User: The target is a carrier domain-containing protein from Streptomyces.

Target sequence: MADITVQDFDEATLADLVHEYFQVPRDQLHAVATLDELGLDSLALMELMVVLEERSGMELLDRLKDLSLVSTLRDAAQVIKEAVDASARKAVVSHPAGLPNPAA

Starting minibinder sequence: PSEATVAEAAFLTMRHFVREAGVSPRKLRRLMWRILAAMGLPLEGLRPKPEFFEPLSPEDRRIARRIRAEFRRMLRRLA

Modelled complex:
Amino acid sequence: MADITVQDFDEATLADLVHEYFQVPRDQLHAVATLDELGLDSLALMELMVVLEERSGMELLDRLKDLSLVSTLRDAAQVIKEAVDASARKAVVSHPAGLPNPAA
Amino acid sequence: PSEATVAEAAFLTMRHFVREAGVSPRKLRRLMWRILAAMGLPLEGLRPKPEFFEPLSPEDRRIARRIRAEFRRMLRRLA
Repeated sequence: MADITVQDFDEATLADLVHEYFQVPRDQLHAVATLDELGLDSLALMELMVVLEERSGMELLDRLKDLSLVSTLRDAAQVIKEAVDASARKAVVSHPAGLPNPAA
Repeated sequence: PSEATVAEAAFLTMRHFVREAGVSPRKLRRLMWRILAAMGLPLEGLRPKPEFFEPLSPEDRRIARRIRAEFRRMLRRLA
């Protein structure tokens, strides 16, 4: 079951997650703030990645290895969006070529 | 082990326990931090919260032992 939070992922969605999971005040969550400046560390990033994998049902590790603490909220959101979009394309390729199962 | 290897093993271990044991990601961050600290393993930039230093419940200690065992297994696999 895909969580709407990962569909059409954007900077605002990431800001909501950072506010919710790491208690960062919303007035600090501007587009050019880096994740490091917001107080996140490497394990906090891993928590975020596990949350994203859980909500999406996707394995995102290989694509999210490029996510870094020096990324801004804007850049990190773009990395996450691309990872989710690419993983959605890979899931389609991994099923038998061609048809999704429309009848189920 | 290199910092990159430690990071990958930590992530794979956290994923494993979310999937297989239903441990919340927030709890896993705290328990993984304690394990890394206890083992003296390098992971740059960690900023533990004050609550990470509080004593673990007996149940969380049992979970932490399981997490440590899996993390050691992942480290060996990735080495």

All structures and binding outcomes here are computed predictions, not laboratory measurements.

What happens with R15H and L46Y in the binder?

Expert: R15 forms salt bridges with target E53 and E59, and L46 rests against target L43. The mutant severely underperforms in silico. It has no reliable bound pose, though losing positive charge beside two glutamates is a plausible cause.

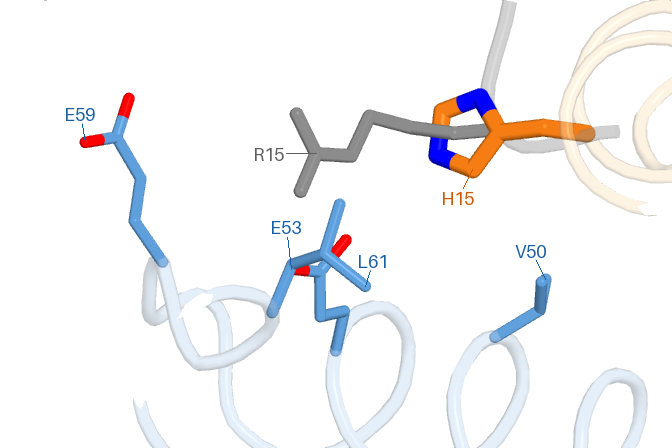
R15H near target V50, E53, E59 and L61, with the old side chain gray, the new one orange and target residues blue. Throughout, dashed lines are the polar contacts of just the one model drawn; the description keeps to bonds found in a majority of the models.

User: What about R66E and I67M?

Expert: Both sit in the binder's third helix, without steady target contact. The pair is predicted to stabilize the complex and joins the parent sequence. Neither new residue engages the target. Binder L46 gains contact with target D41 and binder L43 leaves target S42, but these shifts do not clearly explain the gain.

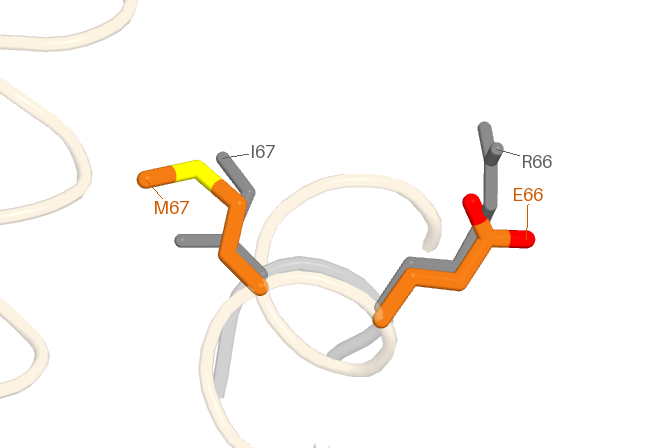
R66E and I67M, with no target residue close enough to draw.

User: And E8Q with A10Y?

Expert: In the first helix, E8 pairs with target K65 and A10 touches target M46. These changes are predicted to destabilize the complex greatly. No dependable pose emerges; tyrosine may be too bulky here, though the charge at position 8 also disappears.

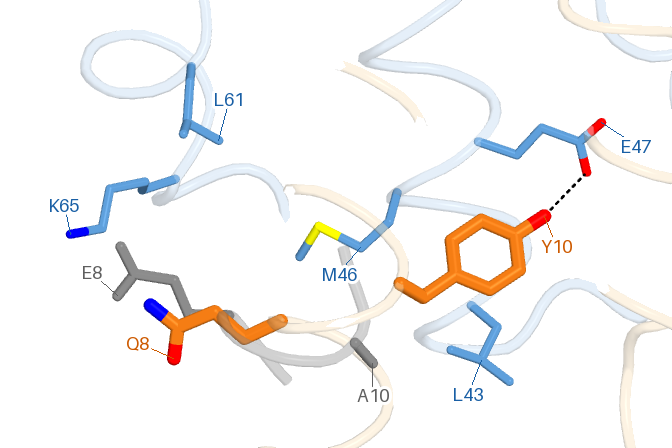
A10Y and E8Q near target L43, M46, E47, L61 and K65.

User: How do R30I and F52Y fare?

Expert: Neither R30, in the second helix, nor F52, in the following loop, steadily touches the target. This mutant outperforms in silico and becomes the parent sequence. Y52 lies against target D41 and hydrogen-bonds to it, while I30 makes no lasting contact. The added hydroxyl probably helps, although its effect is not isolated.

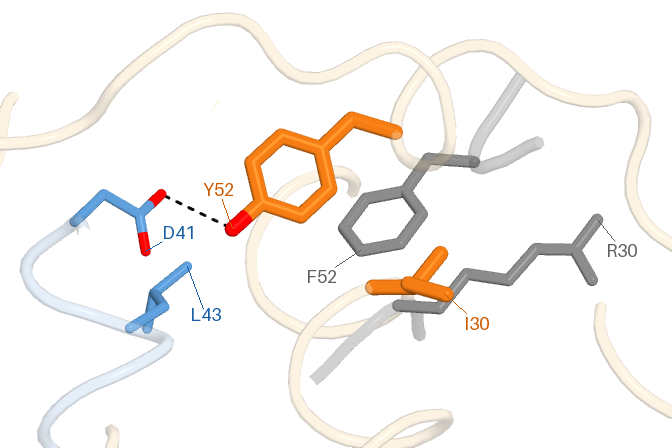
F52Y and R30I with target D41 and L43.

User: What do W33F and P42T do?

Expert: W33, in the second helix, leans on target L43; loop residue P42 has no steady partner. Together the changes are predicted to stabilize the complex, and both are kept. F33 still meets target L43, and T42 stays unengaged. Binder E8 gains a salt bridge to target K65, and binder L46 a backbone hydrogen bond to target S42, so the loop may settle better.

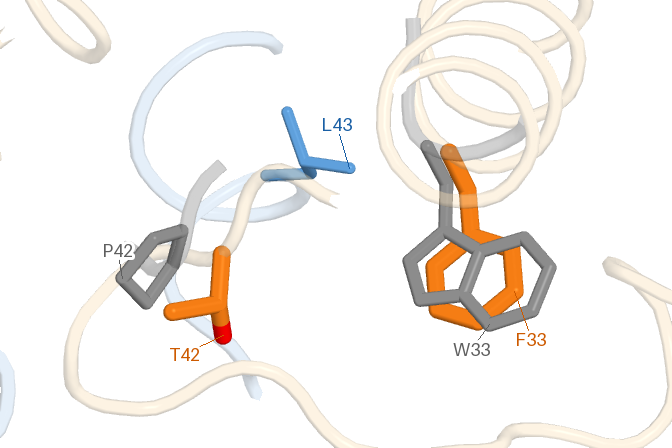
W33F and P42T with target L43.

User: Suppose the changes are A10T and A21G?

Expert: A10 contacts target M46, while A21, later in the same helix, has no regular contact. The mutant underperforms the parent sequence in silico. T10 still touches target M46, so the contacts offer little explanation. Glycine may weaken the helix.

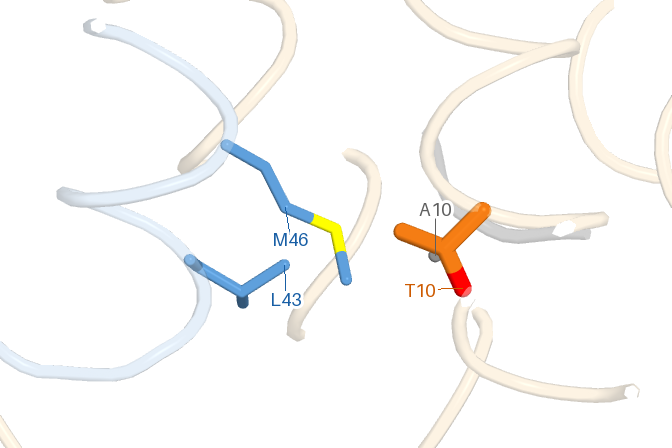
A10T beside target L43 and M46.

User: And A10T with E8R?

Expert: E8 bridges to target K65, and A10 sits against target M46. Predicted stability is about unchanged, so the parent sequence stays. R8 pairs with target D62 and touches target L61, perhaps replacing one salt bridge with another. T10 keeps its contact, hinting that A21G caused the previous decline, unless R8 compensates here.

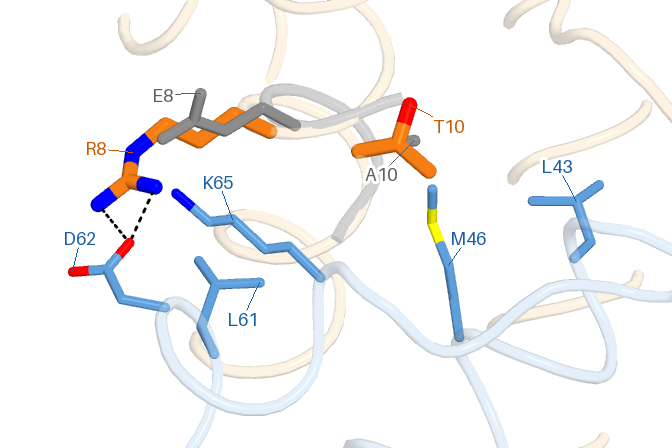
E8R and A10T with target L43, M46, L61, D62 and K65.

User: What about F33Y and Y52D?

Expert: F33 covers target L43, and Y52 hydrogen-bonds to target D41. The pair is predicted to destabilize the complex. Y33 keeps its contact, but D52 disengages, and the binder loop loses hydrogen bonds to target S42 and G39. An aspartate is probably a poor neighbor for the acidic target D41.

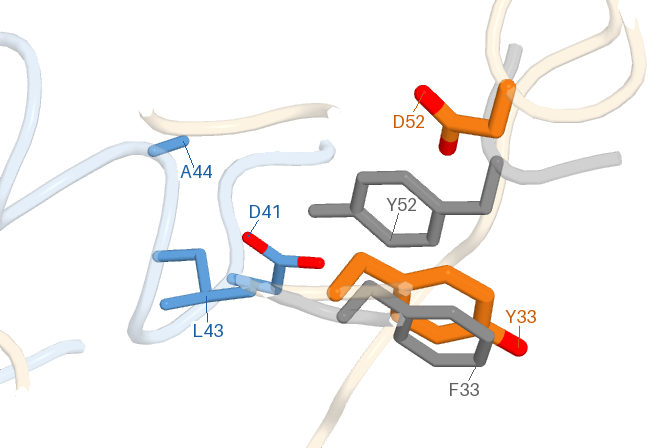
F33Y and Y52D near target D41, L43 and A44.

User: How about F33I with L46F?

Expert: Both original residues touch target L43, and the L46 backbone bonds to target S42. In silico, this mutant underperforms by a wide margin. I33 still reaches target L43, but F46 loses both contacts, and binder R47 loses its bond to the backbone of target D36. The ring may displace the loop.

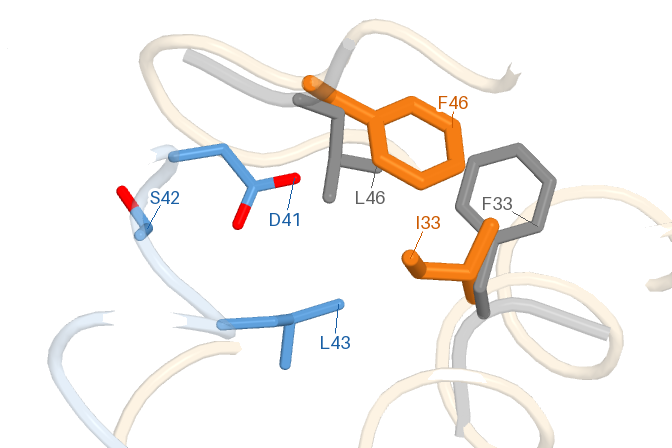
L46F and F33I with target D41, S42 and L43.

User: What follows from R47Y and Y52I?

Expert: Loop residue R47 forms a salt bridge and a hydrogen bond with target D36, lies against target G39 and D41, and bonds to the latter through its backbone. Y52 also engages target D41. The changes are predicted to destabilize the complex sharply. Y47 retains only the backbone bond and I52 has no steady contact, suggesting that the loop needs its polar side-chain attachments.

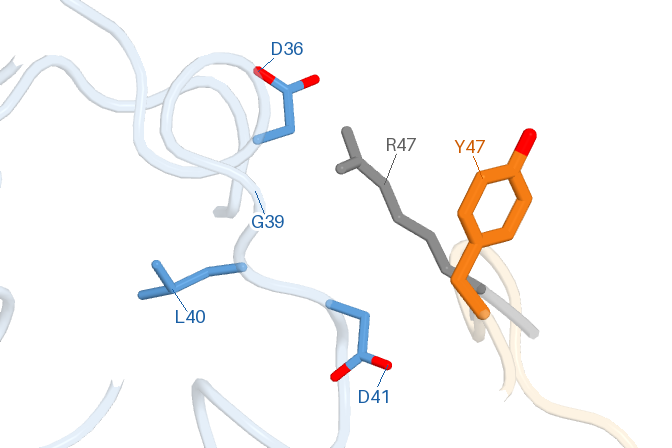
R47Y near target D36, G39, L40 and D41.

User: And R29E with R47N?

Expert: R29, in the second helix, pairs with target E47 and lies across target L43 and A44; R47 bridges to target D36. The mutant underperforms badly in silico. E29 places negative charge near target D41 and E47, and N47 keeps just the backbone bond to target D41. Repulsion probably compounds the lost salt bridges.

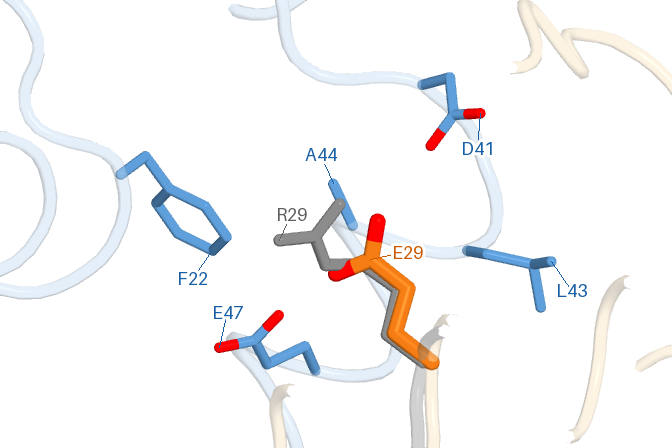
R29E with target F22, D41, L43, A44 and E47.

User: What happens with R15Y and M32L?

Expert: R15 pairs with target E53 and touches target E59, while M32, in the second helix, meets target L43. This combination is predicted to strongly destabilize the complex. L32 keeps its contact. Y15 rests on target V50 and E53 without a salt bridge, and binder R19 loses its bridges too. Lost charge pairing is the likely cost.

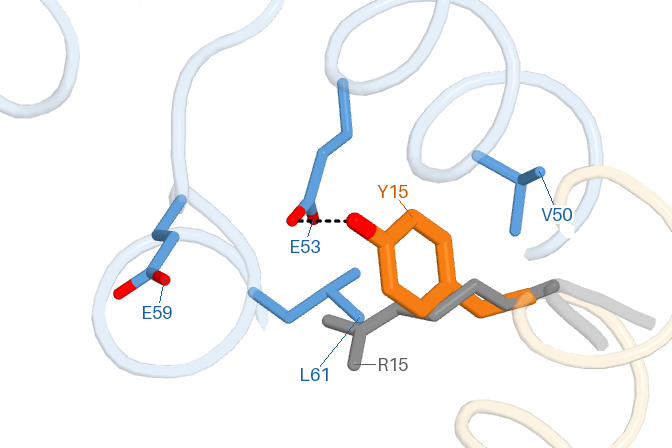
R15Y beside target V50, E53, E59 and L61.

User: How do V18H and L46Y compare?

Expert: V18, in the first helix, touches target V50 and E54; L46 engages target S42 and L43. The mutant underperforms in silico. H18 keeps the same neighbors, but Y46 loses the bond to target S42, and binder R47 and Y52 lose some contact with target D41. Again, a ring may distort the loop. Since L46Y permits a pose here, R15H probably contributes to the first mutant's larger decline.

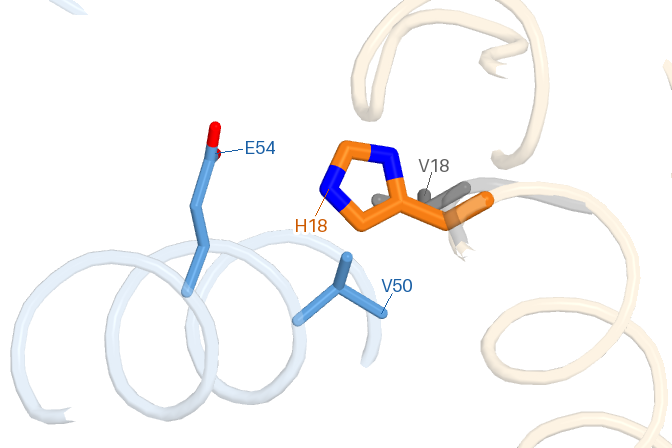
V18H with target V50 and E54.

User: What about F11Y and R19A?

Expert: In the first helix, F11 nestles among target M49, V50, E53 and L61, and R19 bridges to target E53 and E59. The pair is predicted to destabilize the complex substantially. Y11 keeps its contacts, reaches target M46 and hydrogen-bonds to target E53, whereas A19 disengages. That points toward the missing arginine, although burying a hydroxyl could also cost something.

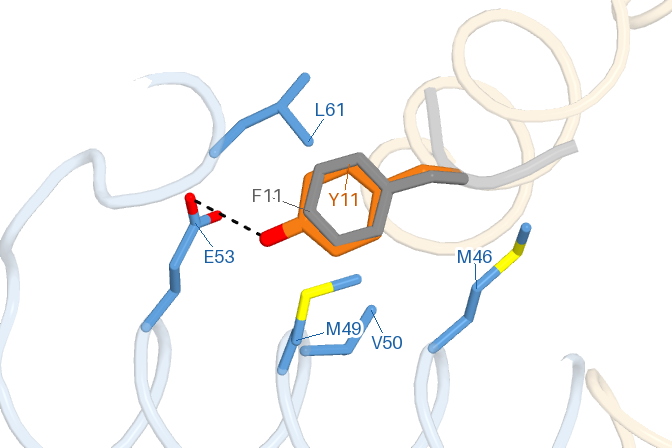
F11Y among target M46, M49, V50, E53 and L61.

User: And R29Y with Y52I?

Expert: R29 pairs with target E47, and Y52 bonds to target D41. This mutant heavily underperforms in silico. Y29 preserves the packing and hydrogen-bonds to target D41, but the salt bridge is gone and I52 loses contact. The new bond apparently cannot repay those losses.

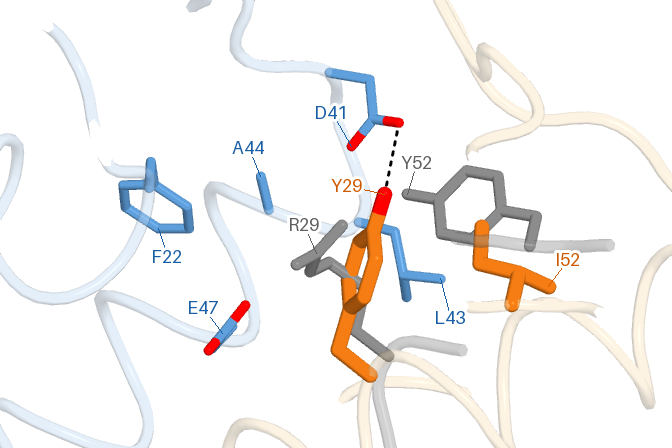
R29Y and Y52I near target F22, D41, L43, A44 and E47.

User: What do A10S and L36Q do?

Expert: A10 touches target M46, and L36, in the second helix, touches target L43. The mutant roughly matches the parent sequence in silico and is not adopted. S10 keeps its contact, while Q36 only grazes target L43. Binder L43 gains contact with target S42 and M46, possibly offsetting that loss.

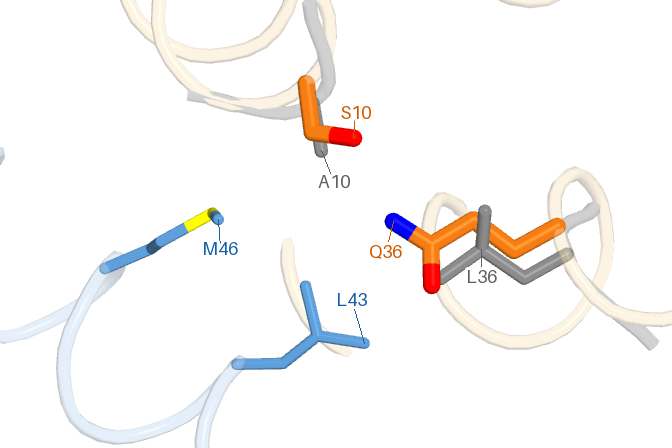
A10S and L36Q with target L43 and M46.

User: How about F33L and R47Y?

Expert: F33 rests on target L43, and R47 holds target D36, G39 and D41. The changes are predicted to destabilize the complex severely. L33 keeps its contact, but Y47 engages only target D41. Every mutant replacing R47 loses its link to target D36 and falls far behind, suggesting that this arginine matters.

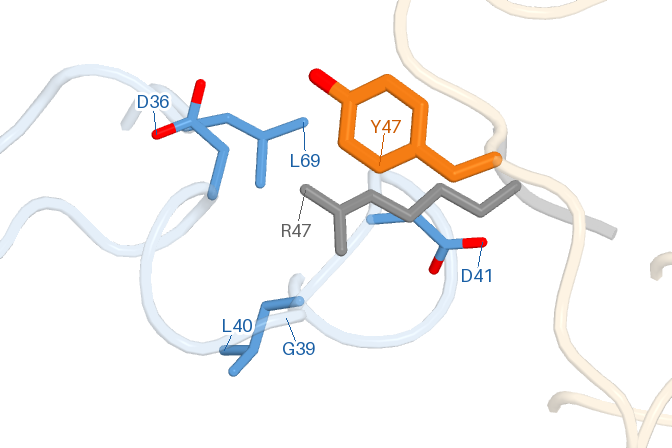
R47Y with target D36, G39, L40, D41 and L69.

User: And E8K with R15D?

Expert: E8 pairs with target K65, and R15 with target E53. Reversing both charges gives a mutant that greatly underperforms in silico, with no trustworthy pose. Since a positive residue at position 8 is tolerated in the E8R mutant, repulsion between D15 and target E53 and E59 is the likelier cause.

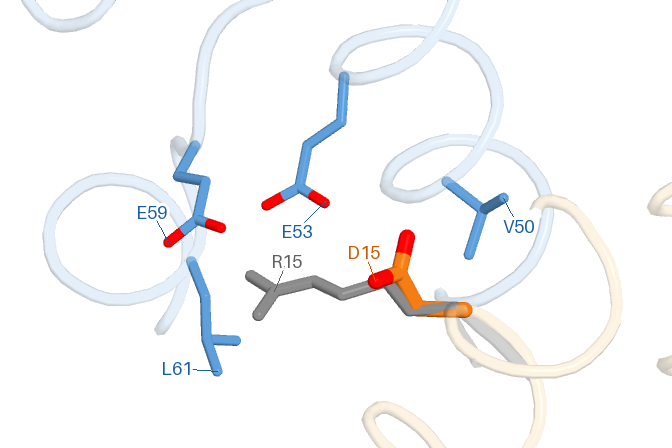
R15D laid onto the parent sequence's pose, with target V50, E53, E59 and L61.

User: Which design is best overall?

Expert: It carries R30I, W33F, P42T, F52Y, R66E and I67M, and far outperforms the starting design in silico, with a confidently predicted interface.

Final sequence: PSEATVAEAAFLTMRHFVREAGVSPRKLRILMFRILAAMGLTLEGLRPKPEYFEPLSPEDRRIAREMRAEFRRMLRRLA

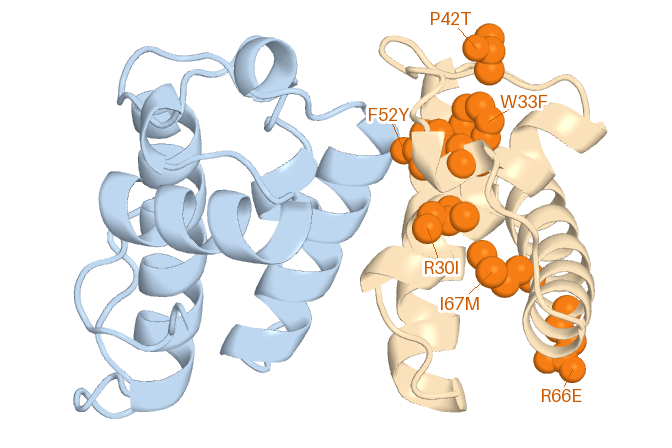
The final complex, with the target pale blue, the binder pale orange and side chains that differ from the start as orange spheres.

User: What does this target want from a binder?

Expert: The predictions favor a hydrophobic center bordered by positive charge, although paired changes leave individual contributions uncertain. Arginines suit binder positions 15 and 19, facing target E53 and E59; position 29, facing target E47; and position 47, facing target D36.

Between them, binder F11, M14 and V18 cover the greasy patch around target M46, M49, V50 and L61, while binder M32, F33, L36 and L46 surround target L43. The predictions also favor a small residue at binder position 10, a tyrosine at 52 to hydrogen-bond with target D41, and a loop whose backbone meets target S42. Binder positions 8 and 36 appear more forgiving.

They argue against replacing those arginines, placing acids beside the target's acids, putting aromatic rings at binder positions 10 or 46 and, more tentatively, introducing glycine at 21.